Biochemist: A phenylalanine sits among leucines and valines at this site on the putative pre-16S rRNA nuclease from Alphaproteobacteria.

The target sequence is: MATKVLPLVELKPLLGPRQRLIGIDLGTKTIGLSLSDVERRIATPLETIRRTKFTKDAERLLALADQFDVAAFVIGLPLNMDGSAGPRVQATEAFVRSLSGLTSRPFCYWDERLSTAAVTRDLIAQDASRAKRAAVVDKLAAAFILQGALDRLAWVHETADKDLP

The starting minibinder, our first parent sequence, is: LSPDNQEELRKIIKKFKKLSKSEKRVVEKAAKKILGNPGMTIAEFVQLIMKLKRQGATRRVVVVLIMLFVLVQVINQ

Modelled complex:
């Protein structure tokens, strides 16, 4: 079954009353995960998967989604600042296509150009990093992605369904 | 403090010194919350940042506070 990528406003009516969301920060070596509460108000770090093979990574991710009754995924879309799609966006879209073959859960992209997650990730790049700092930063980035989407869901109106902080 | 943590603190202080007067006041107030609550969770910190952004906090303020929180987390873990 093919899984849909939906704008956030179209995702909202598909969410059951006690279902949660997972936020995804896709990196080259890690997948940072965050989890919403059942009221979908607060994002909390969930787990960082160290990437090995897609099938193993997906198995763990979907096991967590099953465990927490997750309705949908919110994944950061790392657009260039001018709005163009670079190789990181292509990798993100490929990941979503591959994962959607294994789940019926929909995905929503979260534009990272103006998000706090982008600022957080840039700090790692500048710091030539220590593993301890990188672990904290990954948790923050995943939480900021999901929290941005949750705040947007709380404020969505028909005329204001753009992904803006 | 380890040499790595001392270097990170130096970077934070350097960025703090470049802030405007009003930006410094925002950072000082938020930093007191962070340092006064060594058990602050990532979710609590994220909520603090989102609140500050709604109140008009600049990108530079957010950068300094993220750097501070990460440093505190590394030191205390």
């Amino acid at each position: 079954m093919a899984t849909k990528v939906l704008p956030l406003v179209e995702l909202k009516p598909l969410l059951g009353p006690r279902q949660r969301l997972i936020g995804i920060d896709l990196g080259t070596k890690t997948i940072g995960l965050s989890l919403s509460d059942v009221e979908r108000r607060i994002a909390t770090p969930l787990e960082t998967i160290r990437r090995t093979k897609f099938t193993k990574d997906a198995e763990r991710l979907l096991a967590l989604a099953d465990q927490f009754d997750v309705a949908a995924f919110v994944i950061g879309l790392p657009l260039n600042m001018d709005g163009s799609a670079g190789p990181r966006v292509q990798a993100t879209e490929a990941f979503v296509r591959s994962l959607s073959g294994l789940t019926s859960r929909p995905f929503c992209y979260w534009d990272e150009r103006l998000s706090t997650a982008a600022v957080t990730r840039d700090l790692i790049a500048q710091d030539a990093s220590r593993a301890k700092r990188a672990a904290v930063v990954d948790k923050l980035a995943a939480a900021f992605i999901l929290q941005g989407a949750l705040d947007r869901l709380a404020w969505v109106h028909e005329t204001a369904d753009k992904d803006l902080p | 403090l380890s040499p790595d943590n001392q270097e990170e603190l130096r970077k934070i202080i350097k960025k703090f010194k470049k802030l405007s007067k009003s930006e410094k006041r925002v950072v000082e107030k938020a930093a007191k919350k962070i340092l006064g609550n060594p058990g602050m969770t990532i979710a609590e910190f994220v909520q603090l940042i989102m609140k500050l952004k709604r109140q008009g906090a600049t990108r530079r303020v957010v950068v300094v506070l993220i750097m501070l929180f990460v440093l505190v987390q590394v030191i205390n873990q």

Structural biologist: Every structure and outcome here reflects a computed picture of the interface, with nothing measured at the bench.

Biochemist: What happens when the binder takes aspartate 4 to glutamate and isoleucine 66 to glutamine?

Structural biologist: The pair is predicted to impair binding severely. In the parent, Asp4 forms a salt bridge with target Arg130, and Ile66 rests against target Leu123. The mutant cannot be placed reliably. A polar amide may suit that leucine poorly, but either mutation could be responsible.

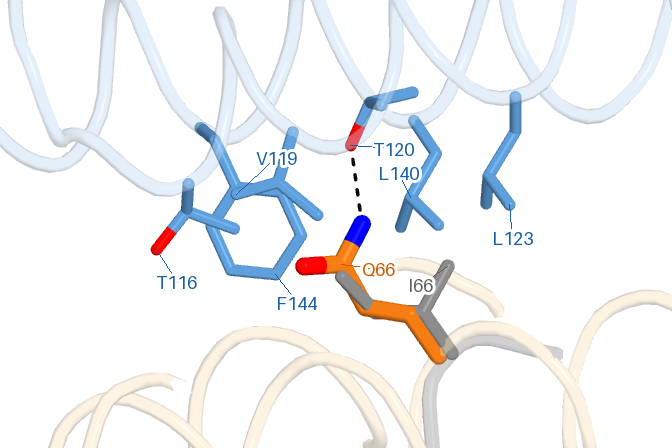
Isoleucine 66 to glutamine, with the old side chain gray, the new one orange, and target residues including Leu123 and Phe144 blue. The close-ups each come from a single predicted structure, whose polar contacts are dashed; the text goes by what most predictions agree on, which may be fewer bonds.

Biochemist: And asparagine 5 to threonine?

Structural biologist: Predicted binding is essentially unchanged. Asn5 only grazes target Arg133, and threonine makes no lasting contact, so little seems to be lost. The parent stays.

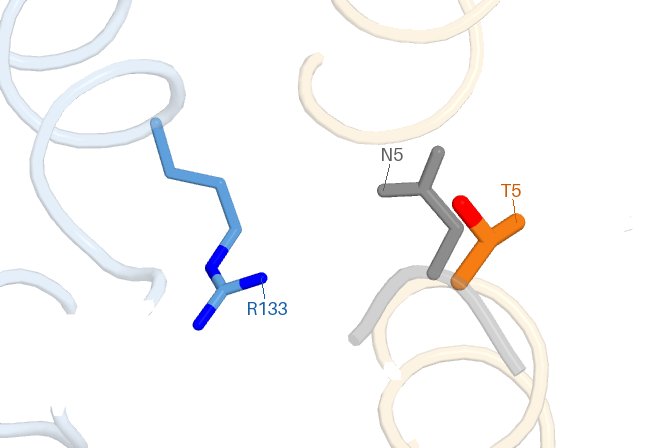
Asparagine 5 to threonine, with target Arg133.

Biochemist: How about asparagine 5 to histidine with glutamine 47 to serine?

Structural biologist: That mutant is a predicted loss, and its position on the target is uncertain. Serine may be too short to keep Gln47's hydrogen bond to target Gln147, though histidine near target Arg133 could also contribute.

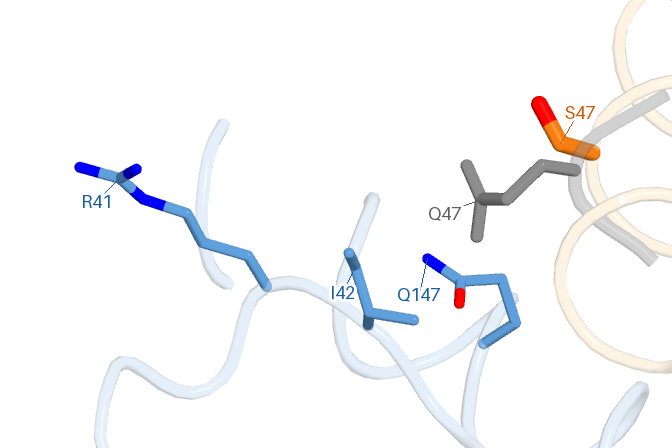
Glutamine 47 to serine, with target Arg41, Ile42 and Gln147.

Biochemist: What does valine 46 to isoleucine do?

Structural biologist: It brings a large predicted loss. Val46 nestles against target Phe144 and Gln147, whereas the mutant has no dependable bound arrangement. Both side chains are hydrophobic and branched, so I infer there is little room for an extra carbon.

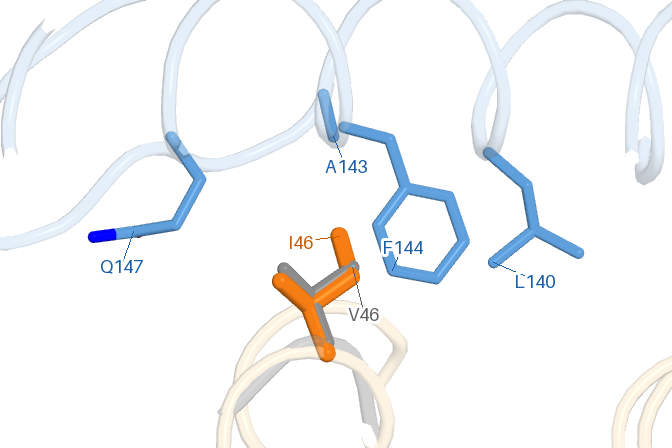
Valine 46 to isoleucine, with target Leu140, Ala143, Phe144 and Gln147.

Biochemist: And lysine 33 to isoleucine with valine 63 to threonine?

Structural biologist: Together they are predicted to improve binding, and this mutant becomes the parent sequence. Position 33, in the binder's second helix, has no persistent target contact either way. Val63 brushes target Val119 and Leu123, while Thr63 brushes only Val119. These contacts don't explain the gain, and neither mutation can be credited alone.

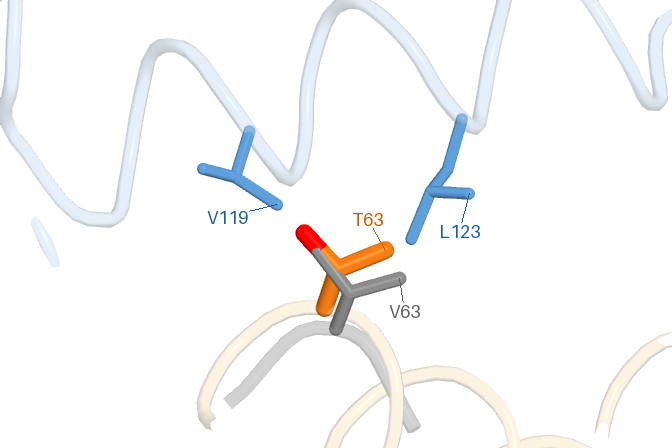
Valine 63 to threonine, with target Val119 and Leu123.

Biochemist: What about asparagine 5 to aspartate?

Structural biologist: A predicted gain, which is carried forward. A glancing contact with target Arg133 becomes a salt bridge, although binder Asp4 loses its bridge to target Arg130. Neutral threonine made no real difference here, which points to the negative charge as the likely benefit.

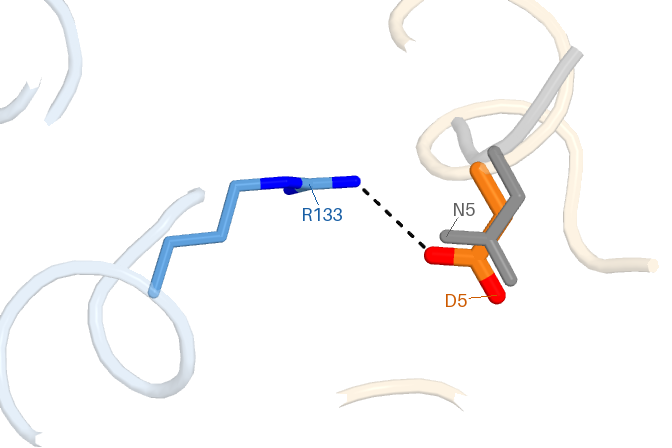
Asparagine 5 to aspartate, with target Arg133.

Biochemist: And next door, glutamine 6 to glutamate?

Structural biologist: This is predicted to improve binding, and it joins the parent sequence. Neither side chain holds a contact with the target, but the bridge from binder Asp4 to target Arg130 returns. The effect may be indirect, with a more acidic first helix settling better beside the target's arginines.

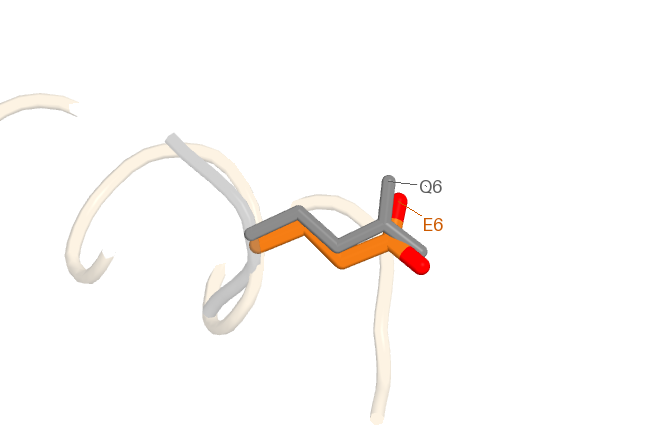
Glutamine 6 to glutamate, with no target residue near enough to show.

Biochemist: How does isoleucine 66 to aspartate fare with glutamine 77 to glutamate?

Structural biologist: The predicted loss is large. In the current parent, Ile66 lies against target Leu123 and Phe144, while the terminal Gln77 skims target Lys132. No trustworthy placement emerges for the mutant. Burying a charge among hydrophobic residues is probably costly, though the two mutations aren't separated.

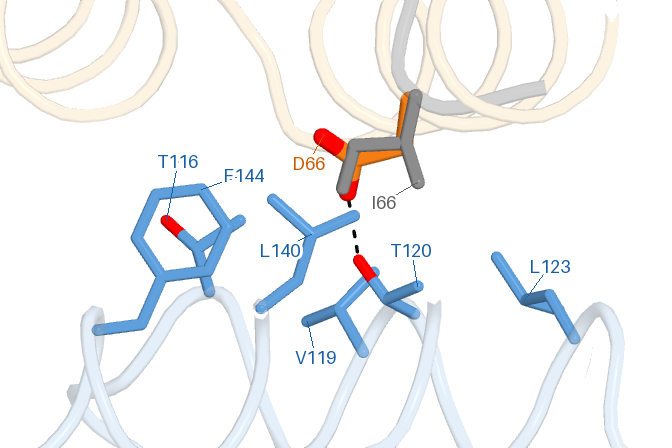
Isoleucine 66 to aspartate, with target Leu123, Leu140 and Phe144.

Biochemist: What about the binder's isoleucine 42 to histidine?

Structural biologist: It is predicted to impair binding greatly. The isoleucine fits against target Pro45, Lys139 and Leu140, and with histidine the bound arrangement becomes uncertain. A flat, polar ring is presumably a poor substitute for that aliphatic packing.

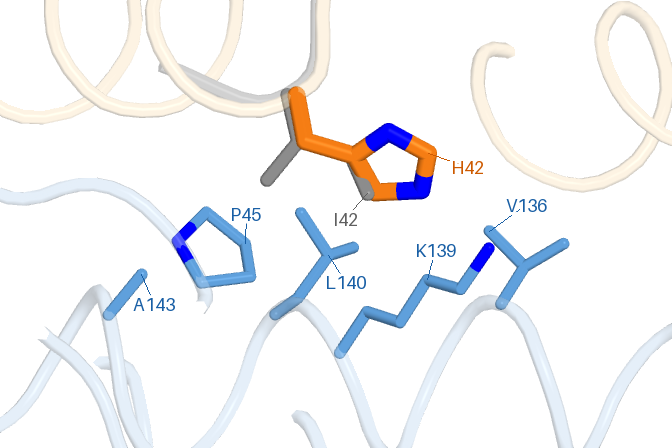
Isoleucine 42 to histidine, with target Pro45, Lys139 and Leu140.

Biochemist: And isoleucine 66 to asparagine with glutamine 73 to glutamate?

Structural biologist: A steep predicted loss. Asn66 trades packing against target Leu123 and Phe144 for a hydrogen bond to target Thr120, while position 73 stays against target Val136. Binder Lys53 also gains a hydrogen bond to the backbone of target Leu114, and binder Val62 meets target Thr116. These additions may not repay the lost hydrophobic packing, or the new charge at 73 may be costly.

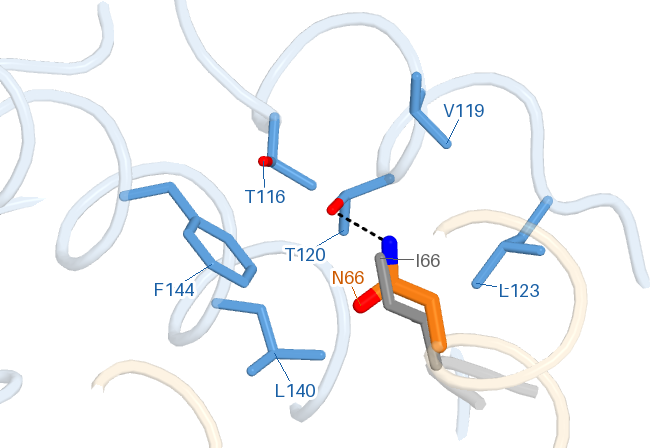
Isoleucine 66 to asparagine, with target Thr120, Leu123 and Phe144.

Biochemist: What comes of arginine 59 to isoleucine?

Structural biologist: Predicted binding holds about level, and the parent keeps arginine. Isoleucine preserves the contact with target Val119 but gives up a salt bridge to target Asp122, and binder Val70 slips off target Val136. That bridge seems dispensable, at least with a hydrophobic replacement.

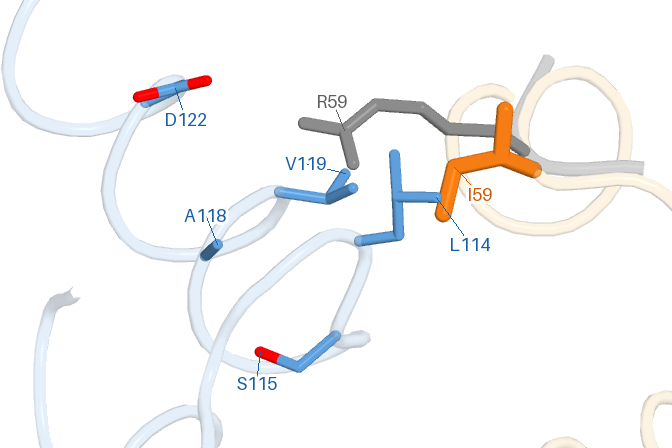
Arginine 59 to isoleucine, with target Val119 and Asp122.

Biochemist: How about aspartate 4 to phenylalanine with glutamine 77 to tyrosine?

Structural biologist: They are predicted to impair binding sharply. Phe4 still leans on target Arg130 but cannot form the salt bridge. Tyr77 settles against target Lys132, and binder Glu8 loses its packing with target Arg133. Removing an acid near those arginines is a plausible cause, but the tyrosine may share the blame.

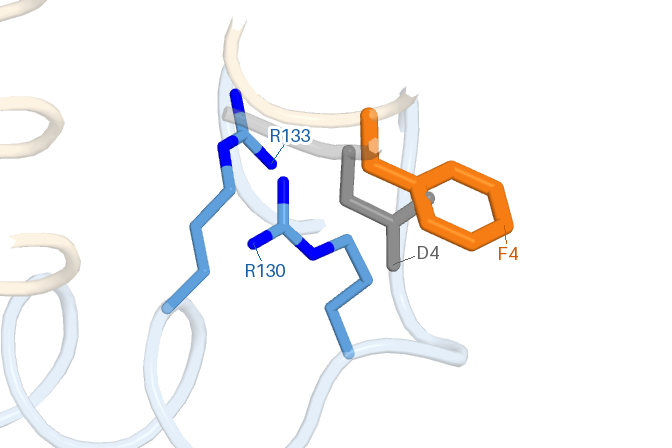
Aspartate 4 to phenylalanine, with target Arg130 and Arg133.

Biochemist: And the binder's alanine 43 to serine?

Structural biologist: No appreciable change is predicted, so it isn't kept. The alanine lightly touches target Ile42, Ala43 and Thr44. Serine forms hydrogen bonds to target Thr44 and the backbone of target Ala43, which perhaps only compensate for the bonds to water they replace.

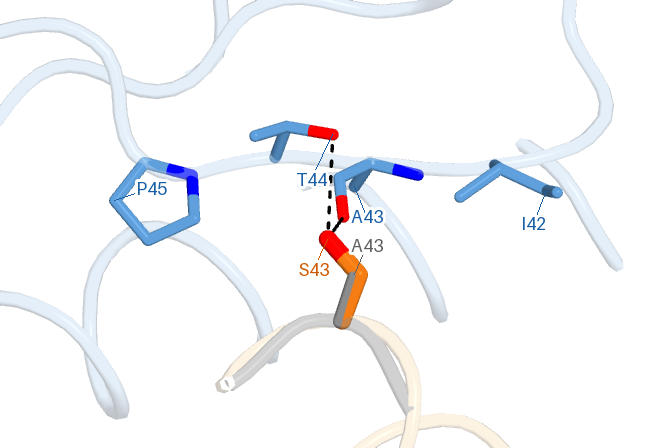
Alanine 43 to serine, with target Ile42, Ala43, Thr44 and Pro45.

Biochemist: What about isoleucine 42 to tyrosine with arginine 54 to threonine?

Structural biologist: This mutant shows a large predicted loss. Tyr42 retains the isoleucine's partners and also reaches target Val136, while Thr54 loses the arginine's salt bridge to target Asp151 and finds no stable substitute. The missing bridge, the bulkier ring or both could account for it.

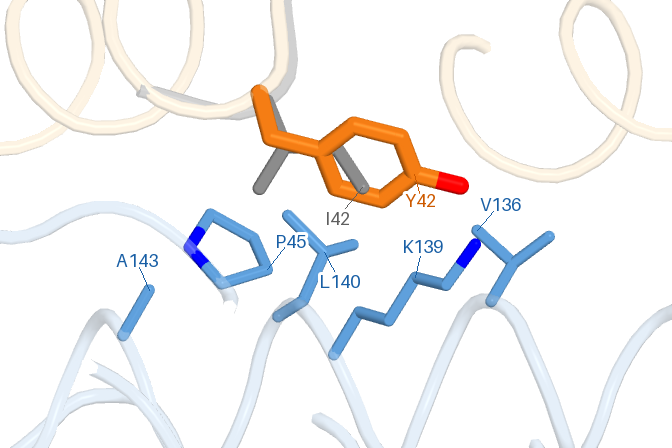
Isoleucine 42 to tyrosine, with target Pro45, Val136, Lys139 and Leu140.

Biochemist: And glutamine 77 to isoleucine?

Structural biologist: On its own, it is predicted to impair binding severely. Gln77 only just reaches target Lys132, and isoleucine has no consistent partner. So small a change in contacts doesn't explain the size of the loss.

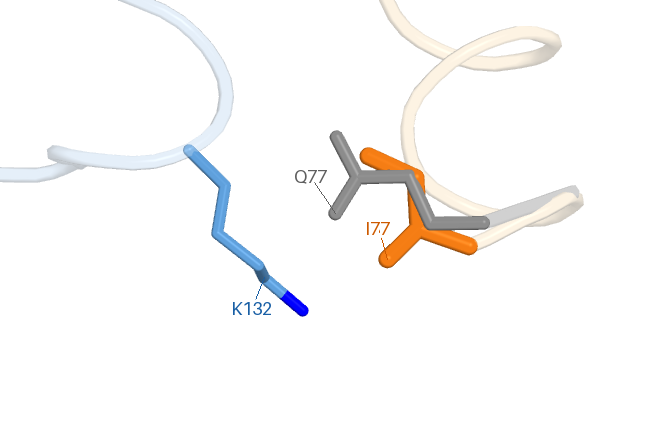
Glutamine 77 to isoleucine, with target Lys132.

Biochemist: Which sequence comes out best overall?

Structural biologist: The one combining lysine 33 to isoleucine, valine 63 to threonine, asparagine 5 to aspartate and glutamine 6 to glutamate. It shows a large predicted gain over the start, with a confidently modelled interface in which Asp5 bridges to target Arg130 and Arg133, and Thr63 rests on target Val119.

Its sequence is: LSPDDEEELRKIIKKFKKLSKSEKRVVEKAAKIILGNPGMTIAEFVQLIMKLKRQGATRRVVTVLIMLFVLVQVINQ

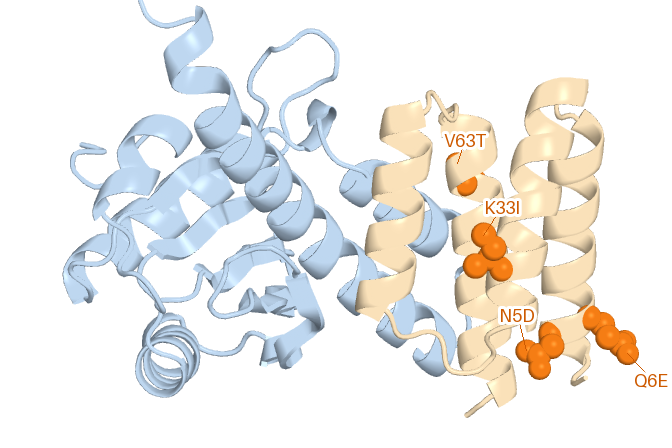
The final complex, with the target pale blue, the binder pale orange, and side chains that differ from the start as orange spheres.

Biochemist: So what does this target want from a binder?

Structural biologist: The predictions favor a closely fitted hydrophobic center, with binder Ile42 against target Pro45 and Leu140, a compact Val46 against target Phe144, and Ile66 against target Leu123 and Phe144. They also favor an acidic first helix, with Asp4 and Asp5 facing target Arg130 and Arg133, and Glu6 alongside. Binder Gln47 and Arg54 look worth keeping as partners for target Gln147 and Asp151, although the evidence for them, as for Asp4 and Ile66, comes from paired mutations.

The predictions disfavor histidine at binder position 42, extra bulk at 46, replacing Gln77 and, probably, polar residues at 66. An added hydrogen bond or contact doesn't by itself bring a predicted gain.